Engineer: This site mixes exposed aromatic and proline side chains with charged groups and bare loop backbone, so a binder faces both greasy and polar surfaces. The target is the FAD-binding FR-type domain of the probable dihydroorotate dehydrogenase B (NAD(+)) electron transfer subunit from Methanocaldococcus jannaschii.

Target: EKPVICRIKEIIEESPTVKTFVVDKDFDFKPGQFAMLWLPGVDEKPFGFSSKNSFSVARVGEFTKKMHELKEGDIIGVRGPYGTYFEP

Starting nanobody: QVQLQESGGGLVQAGGSLRLSCAASGSTSGIVQRGWYRQAPGKLRELVAAIFDDGSTNYADSVKGRFTISRDNAKNTVYLQMNSLKAEDTAVYYCNAVVRYGYDFDQYWGQGTQVTVSS

Backbone model:
């Protein structure tokens, strides 16, 4: 399965070390599922969904530092949702 | 902490088969994905196959119908059965685990095993 190519439409600075990335595509996720976020030419890493179209990323390593350098209009890939989920 | 150990790589002629194994040890109860990635010289690491904690699977288009991922939960081991191997399958194969910690996730990698497909 190939990543869905998404454009970042909004970046919300939640704290000095956490940003929420809002993308231009919706995903039918359930709480507890994850996606693989892909930075073209770099790597992919797993993240939980903050909403149907957003991911909250703490700056803790090289991949997440590169995520925090992104701007509105930049491209990322999203594969998922994957995994089991919490029952309502 | 999850430790991953690959085995089963080697040299094989085109059209041949290999089975890779990846044993997991450590804190394995939170694993939500086991998978195989590969990296050929001068290329980025790419997903080959994954199996998720709900039993579903995902394959790269280039290996569909030729490769099969499976697991033995009693042994904490996943396998990649590689059939109809081609020269383009030559790469270092890395096993991978994604672990859930509440709403956060981490990845773990094995050291890699070389697969070389000769004509």
């Amino acid at each position: 399965e190939k990543p869905v190519i998404c454009r970042i439409k909004e970046i919300i600075e939640e704290s000095p070390t956490v940003k929420t990335f809002v993308v231009d595509k919706d995903f039918d996720f359930k709480p507890g599922q994850f996606a693989m976020l892909w930075l073209p030419g770099v790597d992919e890493k797993p993240f939980g969904f903050s909403s149907k179209n957003s991911f909250s990323v703490a700056r803790v390593g090289e991949f997440t530092k590169k995520m925090h350098e992104l701007k509105e209009g930049d491209i990322i890939g999203v594969r998922g949702p994957y995994g089991t989920y919490f029952e309502p | 902490q999850v430790q991953l150990q690959e085995s089963g790589g080697g040299l094989v002629q085109a059209g041949g088969s290999l089975r890779l194994s990846c044993a997991a040890s450590g804190s394995t109860s939170g694993i939500v994905q086991r998978g195989w990635y590969r990296q050929a010289p001068g290329k980025l690491r790419e997903l080959v196959a994954a199996i998720f904690d709900d039993g579903s699977t995902n394959y790269a288009d280039s290996v569909k119908g030729r490769f099969t991922i499976s697991r033995d939960n009693a042994k904490n081991t996943v396998y990649l059965q590689m059939n109809s191997l081609k020269a383009e399958d030559t790469a270092v194969y890395y096993c991978n685990a994604v672990v859930r910690y509440g709403y956060d996730f981490d990845q773990y990698w094995g050291q890699g095993t070389q697969v070389t497909v000769s004509s």

Numbering runs sequentially along each chain, without an antibody scheme. What does the first trial, Asn58Thr in the binder's CDR2, do?

Analyst: All structures and binding effects here are computed, not measured. Asn58Thr is predicted to diminish binding sharply. Asn58 lies against target Glu1 and hydrogen-bonds to its backbone and to target Tyr82. The variant has no reliable placement; perhaps branched threonine cannot reproduce that bridge in this design.

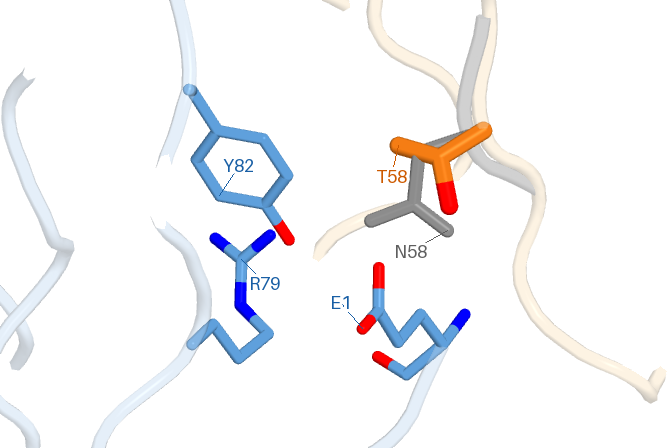
Asn58Thr overlaid on the earlier pose near target Glu1, Arg79 and Tyr82, with the old side chain gray, the new one orange and target residues blue. The close-ups each come from a single predicted structure, whose polar contacts are dashed; the discussion ignores those that don't recur across predictions.

Engineer: And Phe52Leu, also in CDR2?

Analyst: It is predicted to be tolerated, with no gain, so the baseline stays. Leucine covers target Phe34 and Tyr82 as phenylalanine does, suggesting a ring is not essential. Elsewhere, binder Arg100 gains contact with target Phe86, while binder Asn58 loses its packing and backbone hydrogen bond with target Glu1.

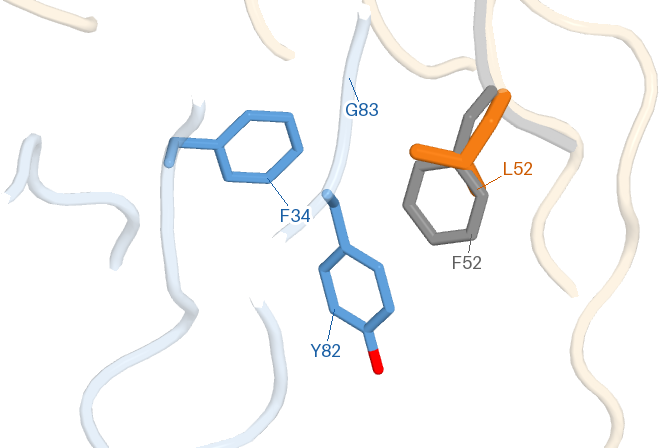
Phe52Leu beside target Phe34, Tyr82 and Gly83.

Engineer: What about Gln33Arg in CDR1?

Analyst: That is a poorer predicted binder. Glutamine only grazes target Phe34 and Met36, whereas arginine rests against both. Binder Asn58 also shifts its hydrogen bond from target Glu1's backbone to its side chain. The added contact may not repay putting a bulky, charged group beside nonpolar residues.

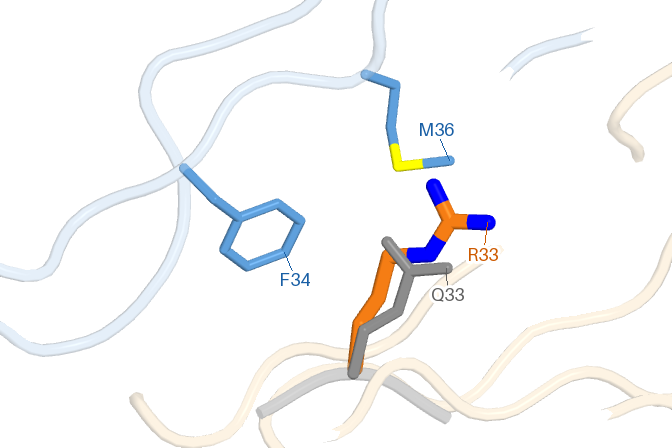
Gln33Arg with target Phe34 and Met36.

Engineer: How does Val98Phe in CDR3 fare?

Analyst: It is predicted to be harmful. Valine nestles against target Phe34 and Pro46, and with phenylalanine the complex becomes uncertain. The ring is probably too large for that space.

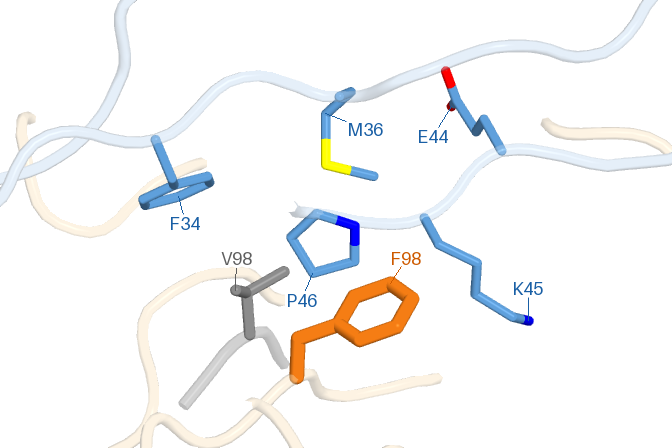
Val98Phe near target Phe34, Met36 and Pro46.

Engineer: Back in CDR2, what of Phe52Trp?

Analyst: The replacement is predicted to be severely damaging. Phenylalanine's fit against target Phe34 and Tyr82 gives way to an unresolved binding mode. Since leucine is accepted, the likely trouble is tryptophan's wide double ring.

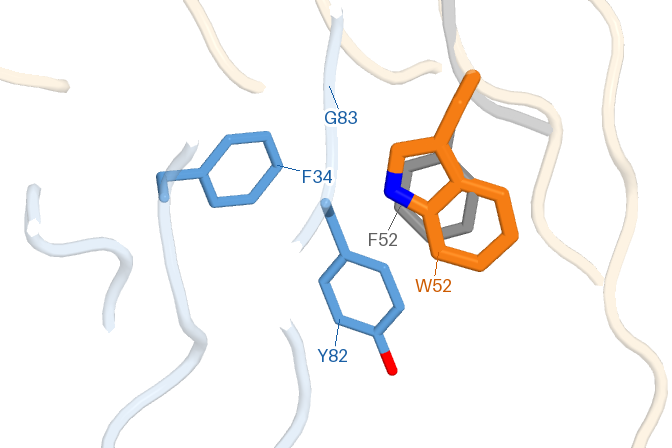
Phe52Trp beside target Phe34, Tyr82 and Gly83.

Engineer: And Phe105Met in CDR3?

Analyst: Methionine makes a poorer predicted binder. Phe105 spreads across target Phe34, Pro46 and Phe47, and the variant cannot be docked with confidence. A flexible chain may cover this patch less well than a flat ring.

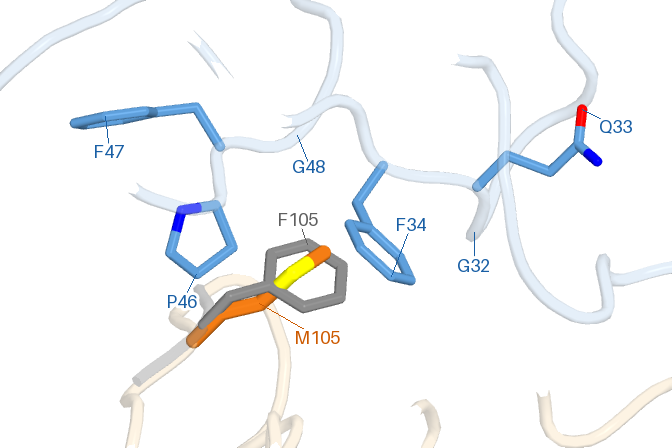
Phe105Met near target Phe34, Pro46 and Phe47.

Engineer: What happens with Arg100His in the same loop?

Analyst: It is predicted to diminish binding greatly. Arginine hydrogen-bonds to the backbone of target Gly32 and Thr84, while the histidine variant has no dependable pose. Histidine plausibly lacks the reach and hydrogen-bond donors to span both loops.

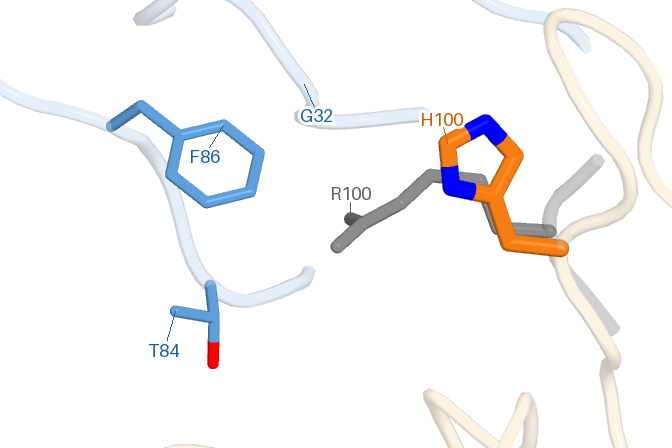
Arg100His with target Gly32, Thr84 and Phe86.

Engineer: What does Gln33Gly do in CDR1?

Analyst: It is predicted to boost binding, and it becomes the baseline. Glycine gives up the faint contact with target Phe34 and Met36 and makes no lasting one itself, so contacts do not explain the gain. Given the arginine result, less bulk may help, or glycine may let the loop relax.

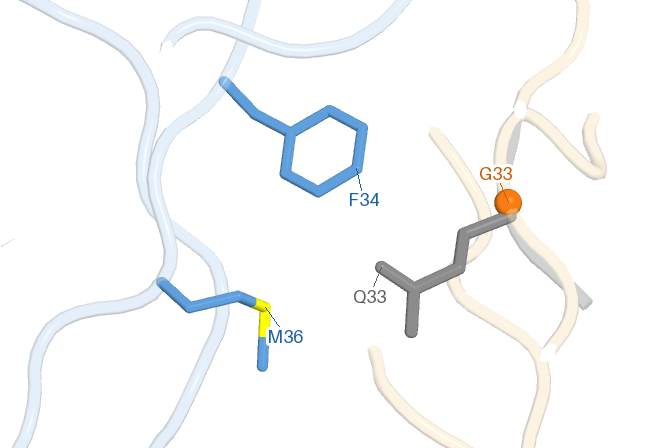
Gln33Gly near target Phe34 and Met36.

Engineer: On that baseline, how about Val98Ala?

Analyst: Alanine is predicted to be very harmful. Valine's contact with target Phe34 and Pro46 gives way to an uncertain complex. Alanine probably underfills the space that phenylalanine overfills.

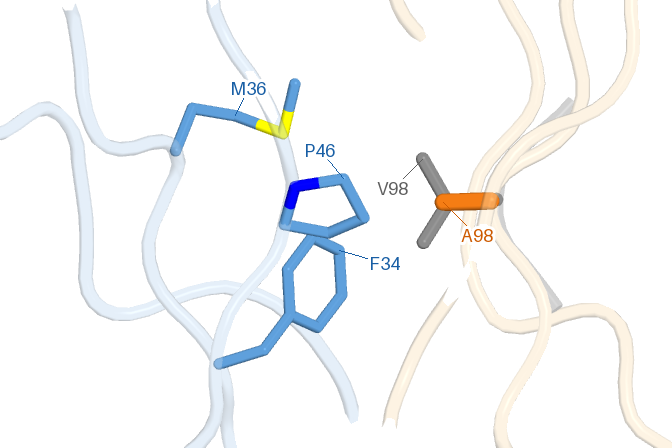
Val98Ala with target Phe34, Met36 and Pro46.

Engineer: And Val98Glu?

Analyst: That is a far poorer predicted binder, again without a trustworthy pose. Glutamate would put a charge against target Phe34 and Pro46, where shedding water is costly. Together, the variants suggest this position needs both valine's size and its nonpolar character.

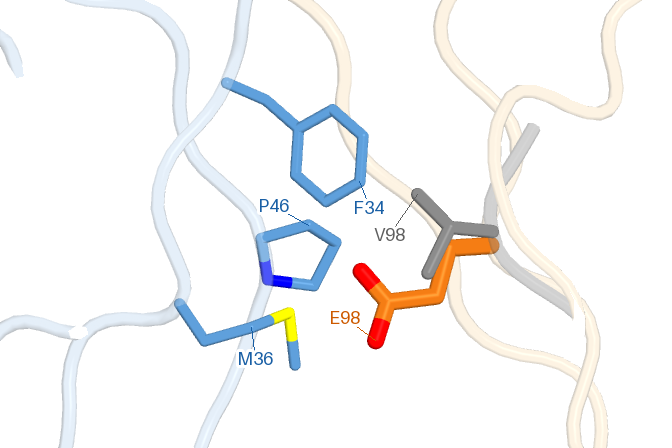
Val98Glu overlaid on the earlier pose near target Phe34, Met36 and Pro46.

Engineer: What comes of Gly102Tyr in CDR3?

Analyst: It is predicted to be advantageous and joins Gln33Gly in the baseline. Glycine has no persistent target contact, and tyrosine merely brushes target Phe86. However, binder Tyr103 now settles on target Pro31 and Gly32, and binder Arg100 adds a hydrogen bond to target Thr84's side chain. The benefit may come indirectly, through the loop's shape.

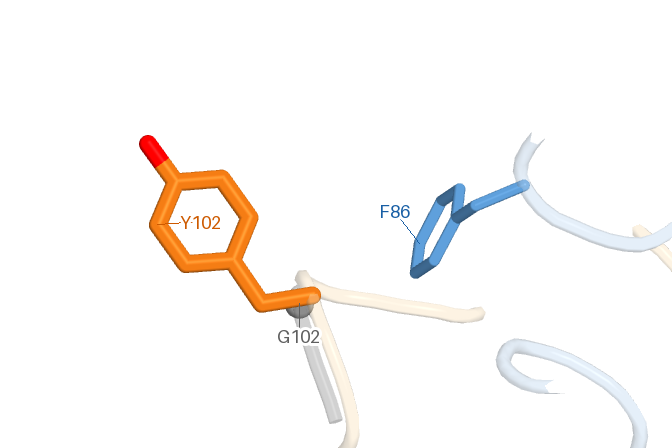
Gly102Tyr beside target Phe86.

Engineer: And Phe105Trp in that loop?

Analyst: Tryptophan is predicted to diminish binding. In this baseline, Phe105 touches target Phe34, Pro46, Phe47 and Gly48; tryptophan trades Phe47 for Gly32. The newly gained contacts of binder Tyr103 and Arg100 also disappear, suggesting that the larger ring displaces its neighbors.

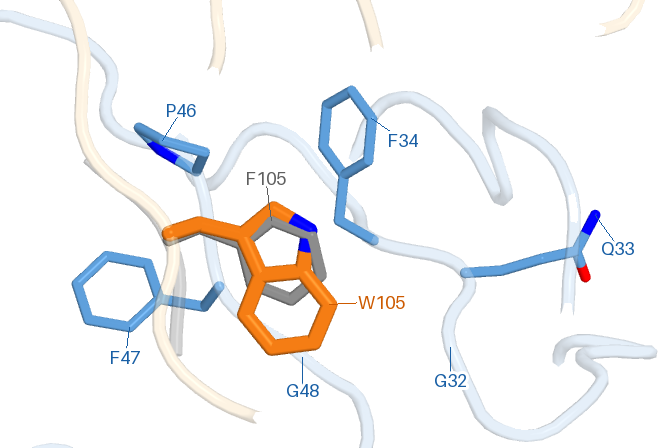
Phe105Trp among target Gly32, Phe34, Pro46, Phe47 and Gly48.

Engineer: What about Phe105Ala?

Analyst: It is predicted to be highly damaging, and the binder's position becomes unclear. A methyl group presumably leaves the patch around target Phe34, Pro46 and Phe47 uncovered. With the methionine and tryptophan results, this points to a fit specific to phenylalanine's shape.

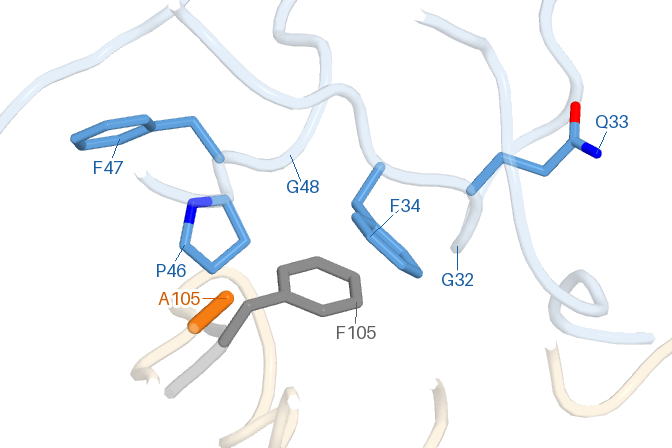
Phe105Ala near target Phe34, Pro46, Phe47 and Gly48.

Engineer: How does Phe52Tyr do in CDR2?

Analyst: It yields a better predicted binder and is carried into the baseline. Tyrosine lies on target Phe34 and Tyr82 just as phenylalanine does, so the contacts leave the gain unexplained. Its hydroxyl may suit the patch's polar edge without adding tryptophan's width.

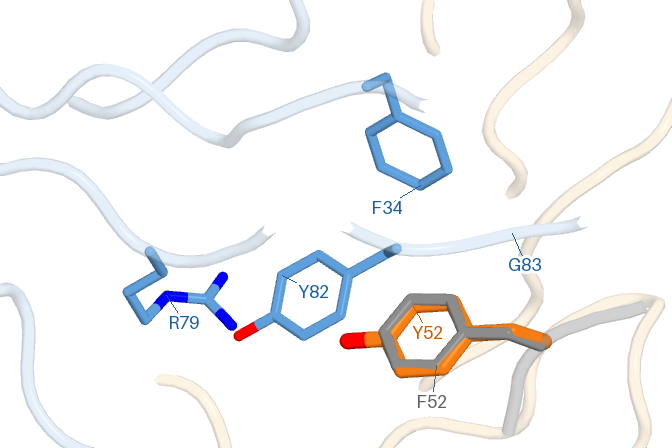
Phe52Tyr with target Phe34, Arg79, Tyr82 and Gly83.

Engineer: And nearby Asp54Tyr?

Analyst: That is predicted to be strongly harmful. Aspartate sits against target Gly83, whereas tyrosine reaches target Thr84 and Tyr85. Binder Tyr52 gains a hydrogen bond to target Arg79, but binder Asp53 loses its hydrogen bonds to Thr84, and binder Tyr59 loses its backbone pairing with target Glu1. The ring seems to push CDR2 off its polar anchors.

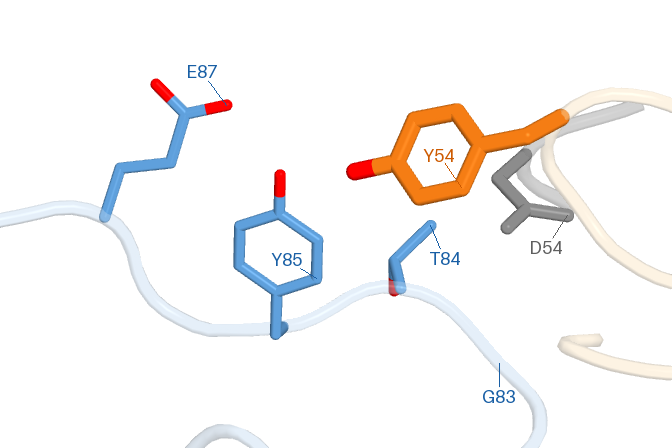
Asp54Tyr near target Gly83, Thr84 and Tyr85.

Engineer: What does Asn58Thr do on the present baseline?

Analyst: Here it is predicted to be harmless, though no improvement, and is not kept. Threonine still lies against target Glu1 and hydrogen-bonds to its side chain, in place of asparagine's bonds to that residue's backbone and target Tyr82. The retained replacements may together cushion a change that the starting design handles badly.

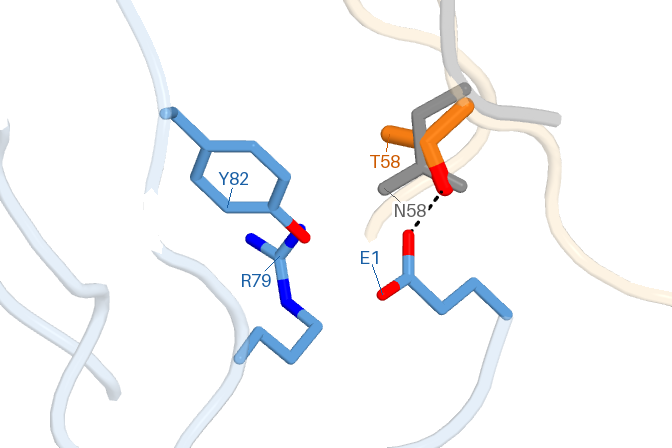
Asn58Thr beside target Glu1, Arg79 and Tyr82.

Engineer: Which design comes out best overall?

Analyst: Gln33Gly+Phe52Tyr+Gly102Tyr is a far better predicted binder than the start, with a confidently modelled interface.

Final nanobody: QVQLQESGGGLVQAGGSLRLSCAASGSTSGIVGRGWYRQAPGKLRELVAAIYDDGSTNYADSVKGRFTISRDNAKNTVYLQMNSLKAEDTAVYYCNAVVRYYYDFDQYWGQGTQVTVSS

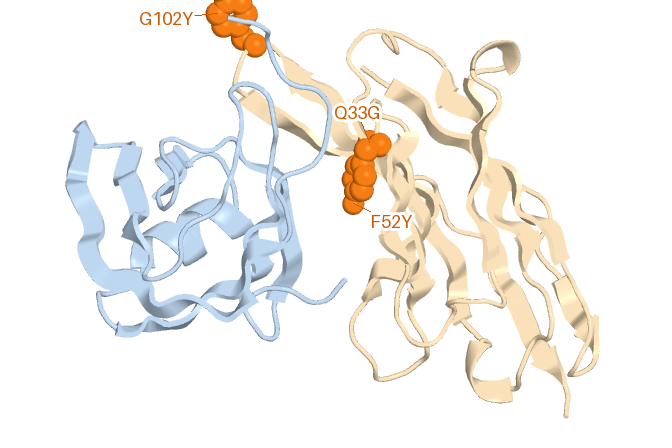
The final complex, with the target pale blue, the binder pale orange and side chains that differ from the start as orange spheres.

Engineer: So what does this target want from a binder?

Analyst: The predictions favor a closely fitted nonpolar center around target Phe34 and Pro46: compact valine at binder position 98, phenylalanine at 105 and tyrosine at 52, which also covers target Tyr82. They favor glycine at 33 and tyrosine at 102, although neither makes much contact itself.

Around that center, they favor keeping the polar anchors: binder Arg100 reaching target Gly32 and Thr84, binder Asp53 bonding to Thr84, and binder Asn58 and Tyr59 holding target Glu1. In the binder's framework, Tyr37 hydrogen-bonds to target Glu44 and Arg45 forms a salt bridge with target Asp43, though no trial probes them.

They disfavor tryptophan at 52 or 105, shrinking 98 or 105, a ring or charge at 98, arginine at 33, histidine at 100 and tyrosine at 54. Extra contact is a poor predicted bargain when it disturbs the existing fit.